Interviewer: The target is the UPF0301 protein Bxeno_A0649.

Target sequence: MSKSTDRINLTNQFLIAMPNMADPTFSGTVVYLCDHSERGALGLVINRPTDIDLQALFSRIDLKLEIEPLLHVPVYFGGPVQTERGFVLHDPKDGNAYTSSMSVPGGLEMTTSKDVLEAVASGTGPERFLLTLGHAGWGAGQLEEEISKNGWLTVEADPKIVFDVPAEERLEAALALLGINLSMLSGEAGHA

Starting minibinder: MNYEEFIKLTKKEQFELFEEAVKEAKKGDRDYFFLAFLAFISVEDEKMYEEMEEKLKDVIKLYN

Here is the predicted structure of the unmutated complex.
């Protein structure tokens, strides 16, 4: 059977913003793609911490977070869409542990229901997670067009970069998956 | 359909899009499961969000 229409499926990949990215919202970003199909895509920016930490966010939603290593973990800017809603990227759990979850094929899990945060507060939540406010979205054909215009590099996601690498190092780490360093993205003309 | 196009739909149209996606997802089409989930997270009306969340629970069990 033909696989040409399925050849551009970037689910569970990183998008790495190129210097010529037309939308300044995404300059310097790494995006984890939760889904990509002919109908569009959904992703979360993973390398833009905000000034809000988990303690402040949990207090705002009437949860008390008392787990000291988590208190100052940043909340991230996940993208410009629905910026007042939380999206939690985490390792998959057995079964359907949380109410509003989407398993990313071959990858992580994204949960937007409050119960994942309740689990985090009680110490029964996912061991590794990243919380964003907002998400990034693309309509049908939009991501493909941006890639054709050299707006993004793509690479299969590595969960260690999402959870274990410090946010300020994630761009360089994602490029390293492709064998690329930051100087190659600077747009250096006349490279010898 | 992107978010900006979705929010221009009437509430009735938004819900109909969601319900059609749920119907197709239950037949085994994962792209429609994702479409249903995307509609759910994009809706701004709180009552409709809660209704979509409830209807999505059975579909989530099929795919997660």
């Amino acid at each position: 059977m033909s696989k040409s229409t399925d050849r551009i499926n970037l689910t569970n990949q990183f998008l790495i913003a190129m210097p010529n990215m037309a939308d300044p919202t995404f300059s310097g970003t790494v995006v984890y793609l939760c889904d990509h199909s002919e109908r569009g895509a959904l992703g979360l920016v993973i390398n833009r911490p905000t000034d809000i930490d988990l303690q402040a966010l949990f207090s705002r939603i009437d949860l008390k977070l008392e787990i000291e290593p988590l208190l100052h973990v940043p909340v991230y800017f996940g993208g410009p869409v629905q910026t007042e809603r939380g999206f939690v990227l985490h390792d998959p759990k057995d079964g359907n542990a949380y109410t509003s979850s989407m398993s990313v094929p071959g990858g992580l899990e994204m949960t937007t229901s409050k119960d994942v945060l309740e689990a985090v507060a009680s110490g029964t939540g996912p061991e590794r997670f990243l919380l964003t406010l907002g998400h990034a979205g693309w309509g049908a054909g939009q991501l493909e067009e941006e890639i054709s215009k050299n707006g993004w590099l793509t690479v299969e996601a590595d969960p260690k970069i999402v959870f274990d690498v410090p946010a300020e190092e994630r761009l360089e780490a994602a490029l390293a998956l492709l064998g690329i360093n930051l100087s190659m993205l600077s747009g250096e003309a006349g490279h010898a | 359909m992107n978010y900006e196009e979705f929010i221009k739909l009437t509430k009735k149209e938004q819900f109909e899009l969601f319900e059609e996606a749920v119907k197709e997802a239950k037949k085994g089409d994962r792209d429609y499961f994702f479409l249903a989930f995307l509609a759910f997270i994009s809706v701004e009306d709180e009552k409709m969000y809660e209704e979509m969340e409830e209807k999505l629970k059975d579909v989530i069990k099929l795919y997660n």

Designer: Every structure and outcome here is predicted, and none comes from measurement.

Interviewer: In the first trial, does the binder replacement D31S weaken or strengthen its grip on the target?

Designer: It weakens the predicted grip. The binder's D31 forms a salt bridge with the target's R39, which neutral serine cannot do. The binder adopts a different pose, with S31 against the target's I180. The starting design remains the reference, meaning the best so far, on which each trial builds.

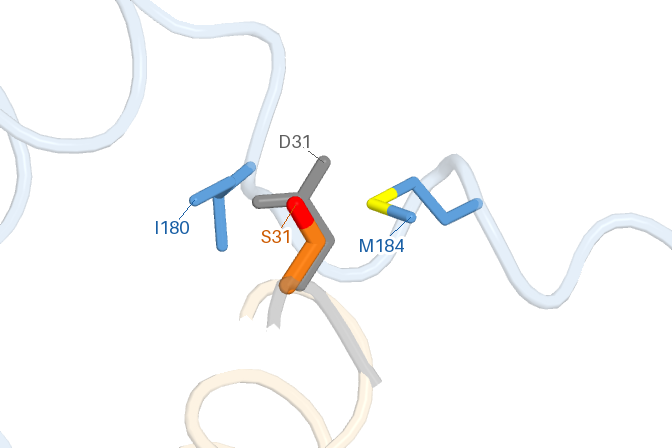
D31S near target I180 and M184, with the old binder laid onto the new pose, the old side chain gray, the new one orange and target residues blue. Here and below, any dashes link polar atoms that lie close in one sampled model; the text follows the consensus of the predictions, so the two can differ.

Interviewer: Is binding preserved in the R30W variant?

Designer: No, predicted binding is greatly reduced. R30 hydrogen-bonds to the backbone of the target's S103 and rests against its P105. With tryptophan, no reliable pose emerges. Its rigid ring probably cannot reproduce the reach and bonding geometry of arginine.

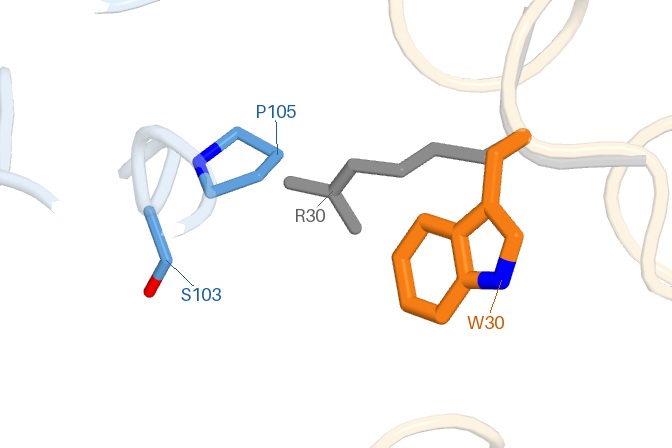
R30W laid onto the earlier design's pose, beside target S103 and P105.

Interviewer: What is the expected affinity change for I41E?

Designer: A predicted decrease. I41 sits against the target's L42, F87 and H135. Glutamate keeps the backbone hydrogen bonds to target Q82 and R85, but leaves that patch to hydrogen-bond with target T112, which the binder's F40 stops touching. Binder D31 also comes near the like-charged target D35. The new bond probably cannot repay the lost hydrophobic packing.

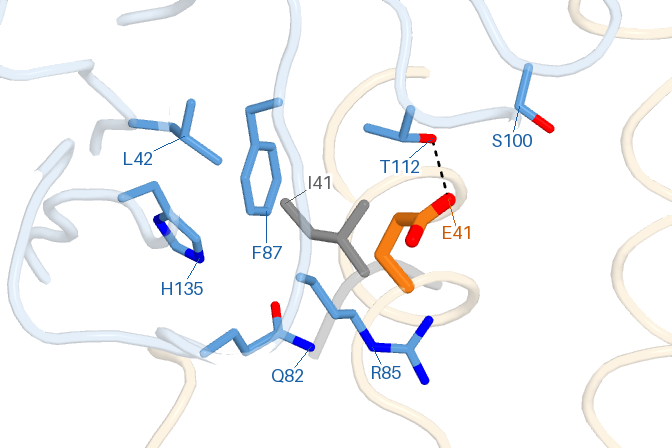
I41E among target L42, Q82, R85, F87, T112 and H135.

Interviewer: Does K57M undermine what the reference already does well?

Designer: Yes, the prediction is far worse. K57, in the binder's fourth helix, lies against the target's T99, while the methionine variant has no dependable placement. The lost charge may matter, but that contact alone doesn't explain so large a drop.

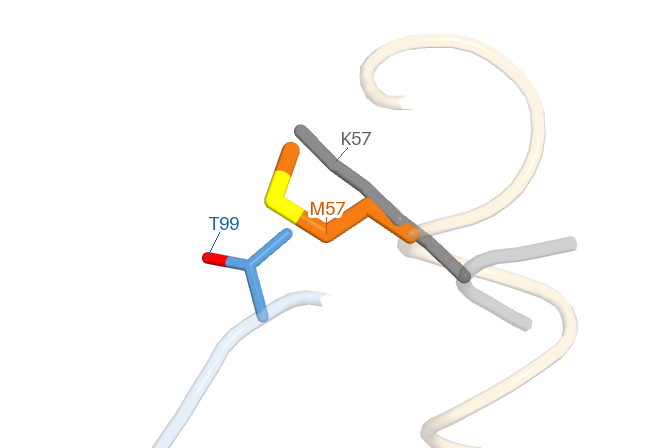
K57M beside target T99.

Interviewer: Does F33Q weaken or strengthen the grip?

Designer: It sharply weakens the modelled grip, leaving the pose uncertain. F33, in the binder's third helix, only grazes the target's S101 and M102, so its contacts explain little. The ring may support the binder's own fold in a way polar glutamine cannot.

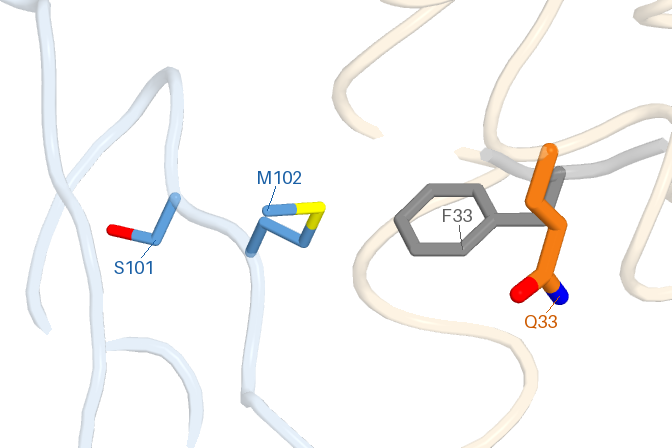
F33Q laid onto the earlier design's pose, near target S101 and M102.

Interviewer: Is binding preserved with D31N?

Designer: No, it is predicted to fall steeply, and no convincing complex forms. Asparagine is about the size of aspartate but lacks the charge that pairs with the target's R39. Together with the serine result, this suggests that negative charge here helps orient the binder.

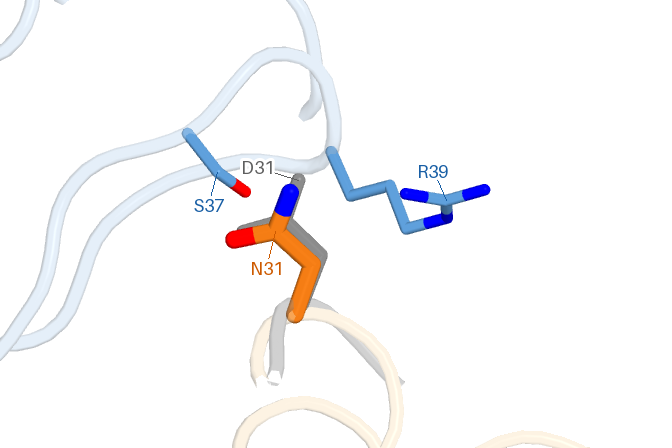
D31N laid onto the earlier design's pose, near target S37 and R39.

Interviewer: What affinity change is expected for R30H?

Designer: A large predicted decrease, with no trustworthy pose. Histidine is shorter than arginine and mostly neutral, so it may fail to reach the backbone of the target's S103 while lying along P105. Neither ring tried here stands in for arginine.

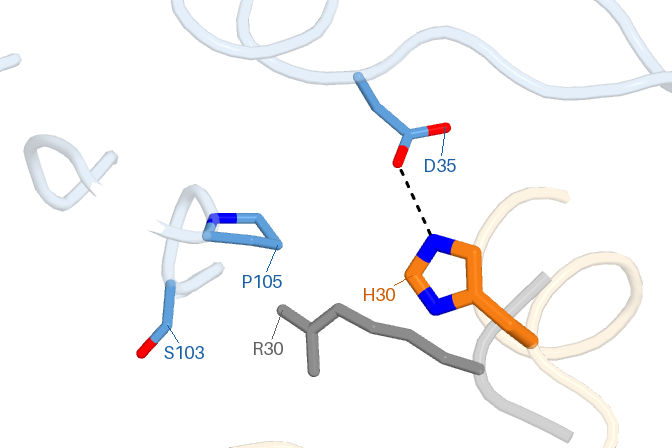
R30H with target D35, S103 and P105.

Interviewer: Does Y3H undermine the reference?

Designer: No, it builds on it, improving predicted binding. In the binder's first helix, histidine keeps tyrosine's packing against the target's V81 and Q82 but loses the hydrogen bond to Q82. Binder M1 gains a backbone hydrogen bond with target R39, and binder N2 meets target G139. Meanwhile, binder F40, I41 and S42 lose contacts with target T112, L42 and Q82, respectively. The smaller ring may let the binder's N-terminus settle closer, though the contacts are a mixed exchange. Y3H joins the reference.

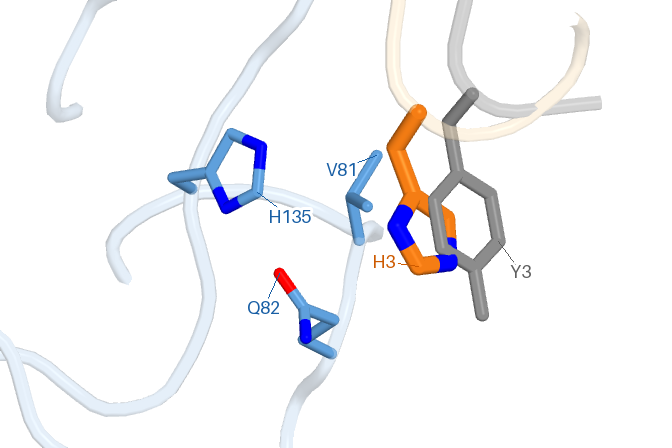
Y3H beside target V81, Q82 and H135.

Interviewer: With H3 in place, does D31S weaken or strengthen the grip?

Designer: It greatly weakens the predicted grip. In this reference, D31 touches the target's S37 and pairs with its R39. Serine again ends up against target I180 in a different pose, which supports a role for aspartate in positioning the binder.

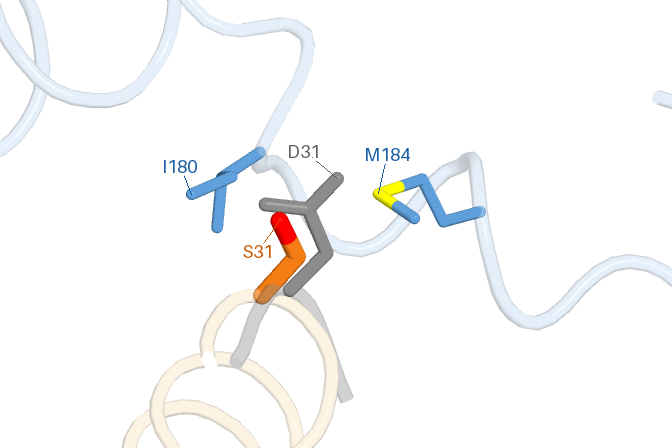
D31S near target I180 and M184, with the old binder laid onto the new pose.

Interviewer: Is binding preserved in the L38R variant?

Designer: Preserved and improved, by prediction. L38, in the third helix, only brushes the target's L42. Arginine lies against target G40 and L42 and hydrogen-bonds to the backbones of A41 and W138. Its long stem and polar tip seem to suit a site that leucine hardly reaches.

Binder F40 regains target T112, and binder I41 gains packing against target L42 and H135. The new M1 and N2 contacts disappear, as does the salt bridge from D31 to target R39, so that pairing appears dispensable in this setting. The reference now carries Y3H and L38R.

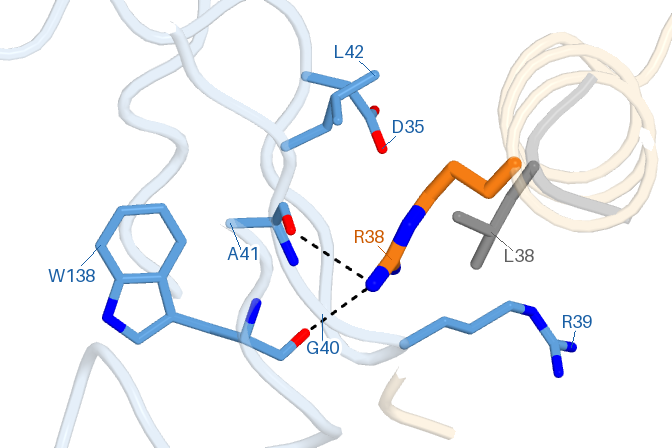
L38R among target D35, R39, G40, A41, L42 and W138.

Interviewer: What is the expected affinity change for Y49H?

Designer: None to speak of in the prediction. Both rings, on the fourth helix, rest against the target's R85, which may be why the exchange is tolerated. Binder H3, F33 and F34 lose contact with target Q82, M102 and P105, respectively, at no clear cost. The reference keeps Y49.

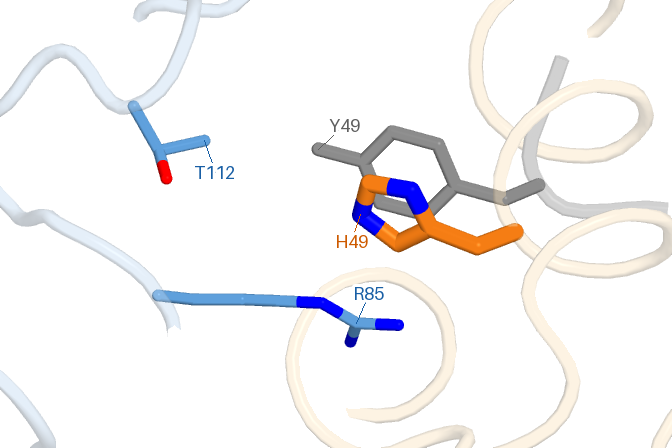
Y49H near target R85 and T112.

Interviewer: Does F37S undermine what the reference does well?

Designer: Yes, predicted binding suffers badly. F37 extends from the third helix across the target's S100, S101, M102 and M110. Small, polar serine presumably leaves those methionines uncovered, and the binder cannot be placed with confidence.

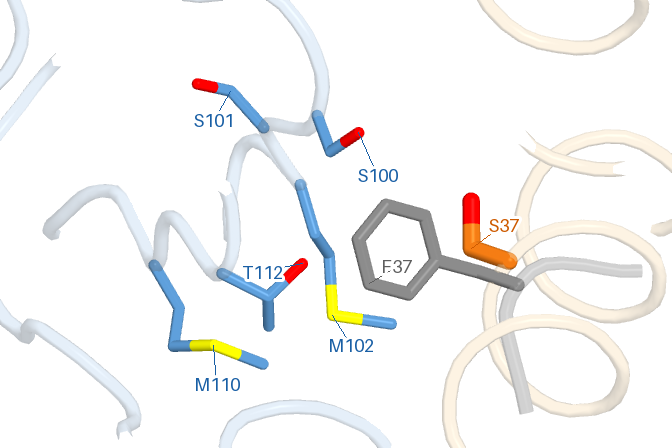
F37S with target S100, S101, M102, M110 and T112.

Interviewer: Does F34L weaken or strengthen the grip?

Designer: Neither, the modelled grip is essentially unchanged. F34, also in the third helix, touches the target's D35, M102 and P105, whereas leucine touches D35 and G40. Binder R30 gains a salt bridge to target D35, and binder D31 meets target S37 and R39. Binder H3 and R38 lose contact with target Q82 and G40, respectively. These shifts may cancel out, and the replacement isn't carried forward.

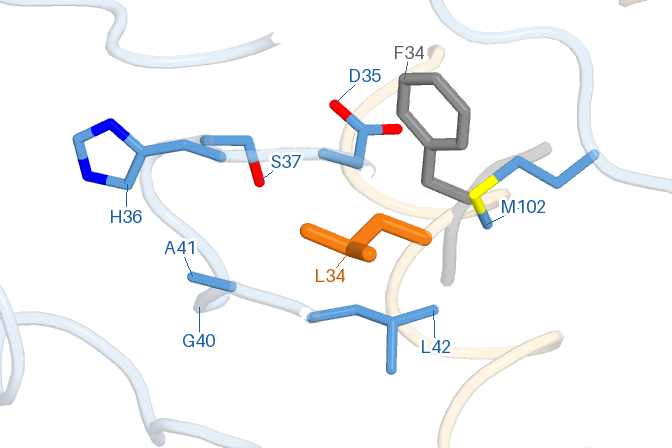
F34L among target D35, S37, G40 and M102.

Interviewer: Is binding preserved with F37R?

Designer: No, computed binding is much reduced, and no clear pose remains. Arginine is large, but it brings a charge to where phenylalanine covers the target's M102 and M110. Size alone is apparently insufficient.

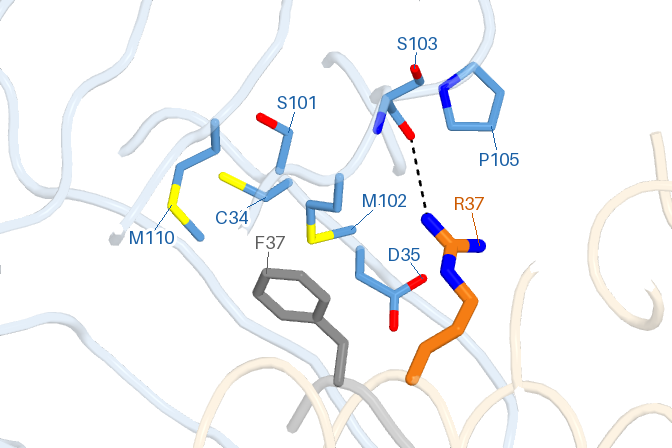
F37R near target D35, S101, M102 and M110.

Interviewer: What affinity change is expected for F37A?

Designer: A large predicted decrease, again without a reliable pose. Alanine is nonpolar, but a methyl group cannot span the target surface from S100 to M110 as the ring does. Taken together, the replacements here suggest a need for both bulk and hydrophobicity.

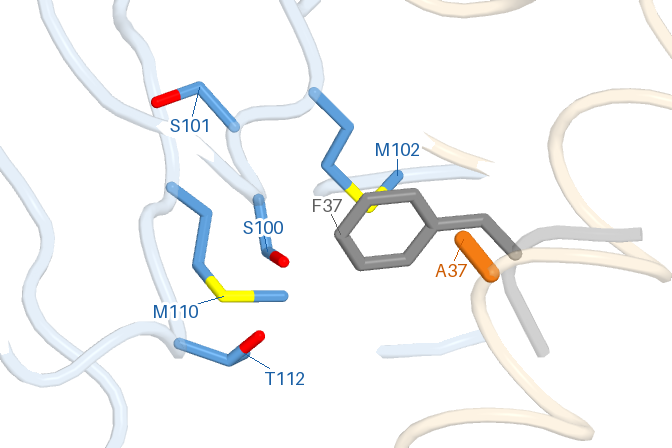
F37A with target S100, S101, M102, M110 and T112.

Interviewer: Does F34G undermine the reference?

Designer: No, it is predicted to build on it. Glycine gives up the ring's packing against the target's D35, M102 and P105, only skimming the first two, while binder D31 gains contact with target S37. The contacts don't readily explain the gain. Removing the side chain may give neighbors such as binder R38 room that leucine doesn't provide. F34G is kept.

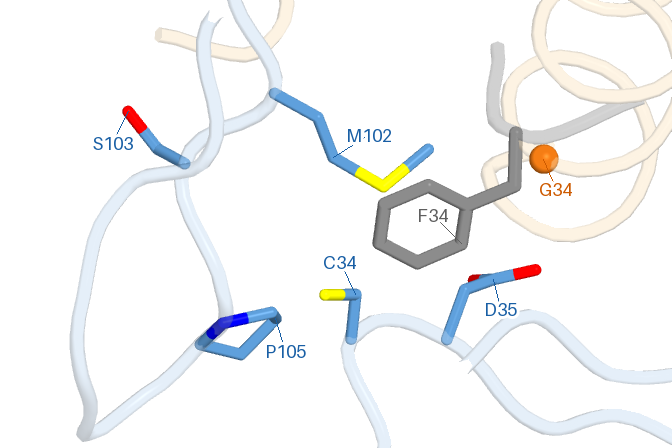
F34G near target D35, M102, S103 and P105.

Interviewer: Which design is best overall?

Designer: The one combining Y3H, L38R and F34G, which is predicted to bind far better than the start.

Its sequence is: MNHEEFIKLTKKEQFELFEEAVKEAKKGDRDYFGLAFRAFISVEDEKMYEEMEEKLKDVIKLYN

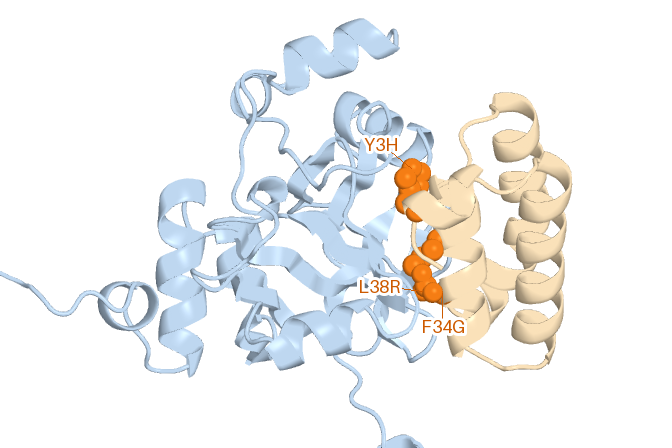
The whole final complex, with the target pale blue, the binder pale orange and the side chains that differ from the start as orange spheres.

Interviewer: What does this target want from a binder?

Designer: The predictions favor a hydrophobic center on the binder's third helix. That means a large nonpolar side chain like F37 over the target's M102 and M110, and one like I41 against its L42, F87 and H135. Phenylalanine is also favored over glutamine at binder position 33.

Around that center, they favor arginines that reach the target's backbone. Binder R30 bonds to target S103, and in the final design binder R38 bonds to the backbone of target R39 and forms a salt bridge with target D35. Aspartate is preferred at binder position 31, although it ends up simply touching target S37, and lysine at 57, beside target T99. Smaller residues suit some places: histidine at binder position 3, against target V81, and glycine at 34. Position 49 accepts either tyrosine or histidine against target R85.

On the binder, the predictions argue against shrinking F37, putting charge at 37 or 41, swapping R30 for a ring, or neutralizing D31 or K57.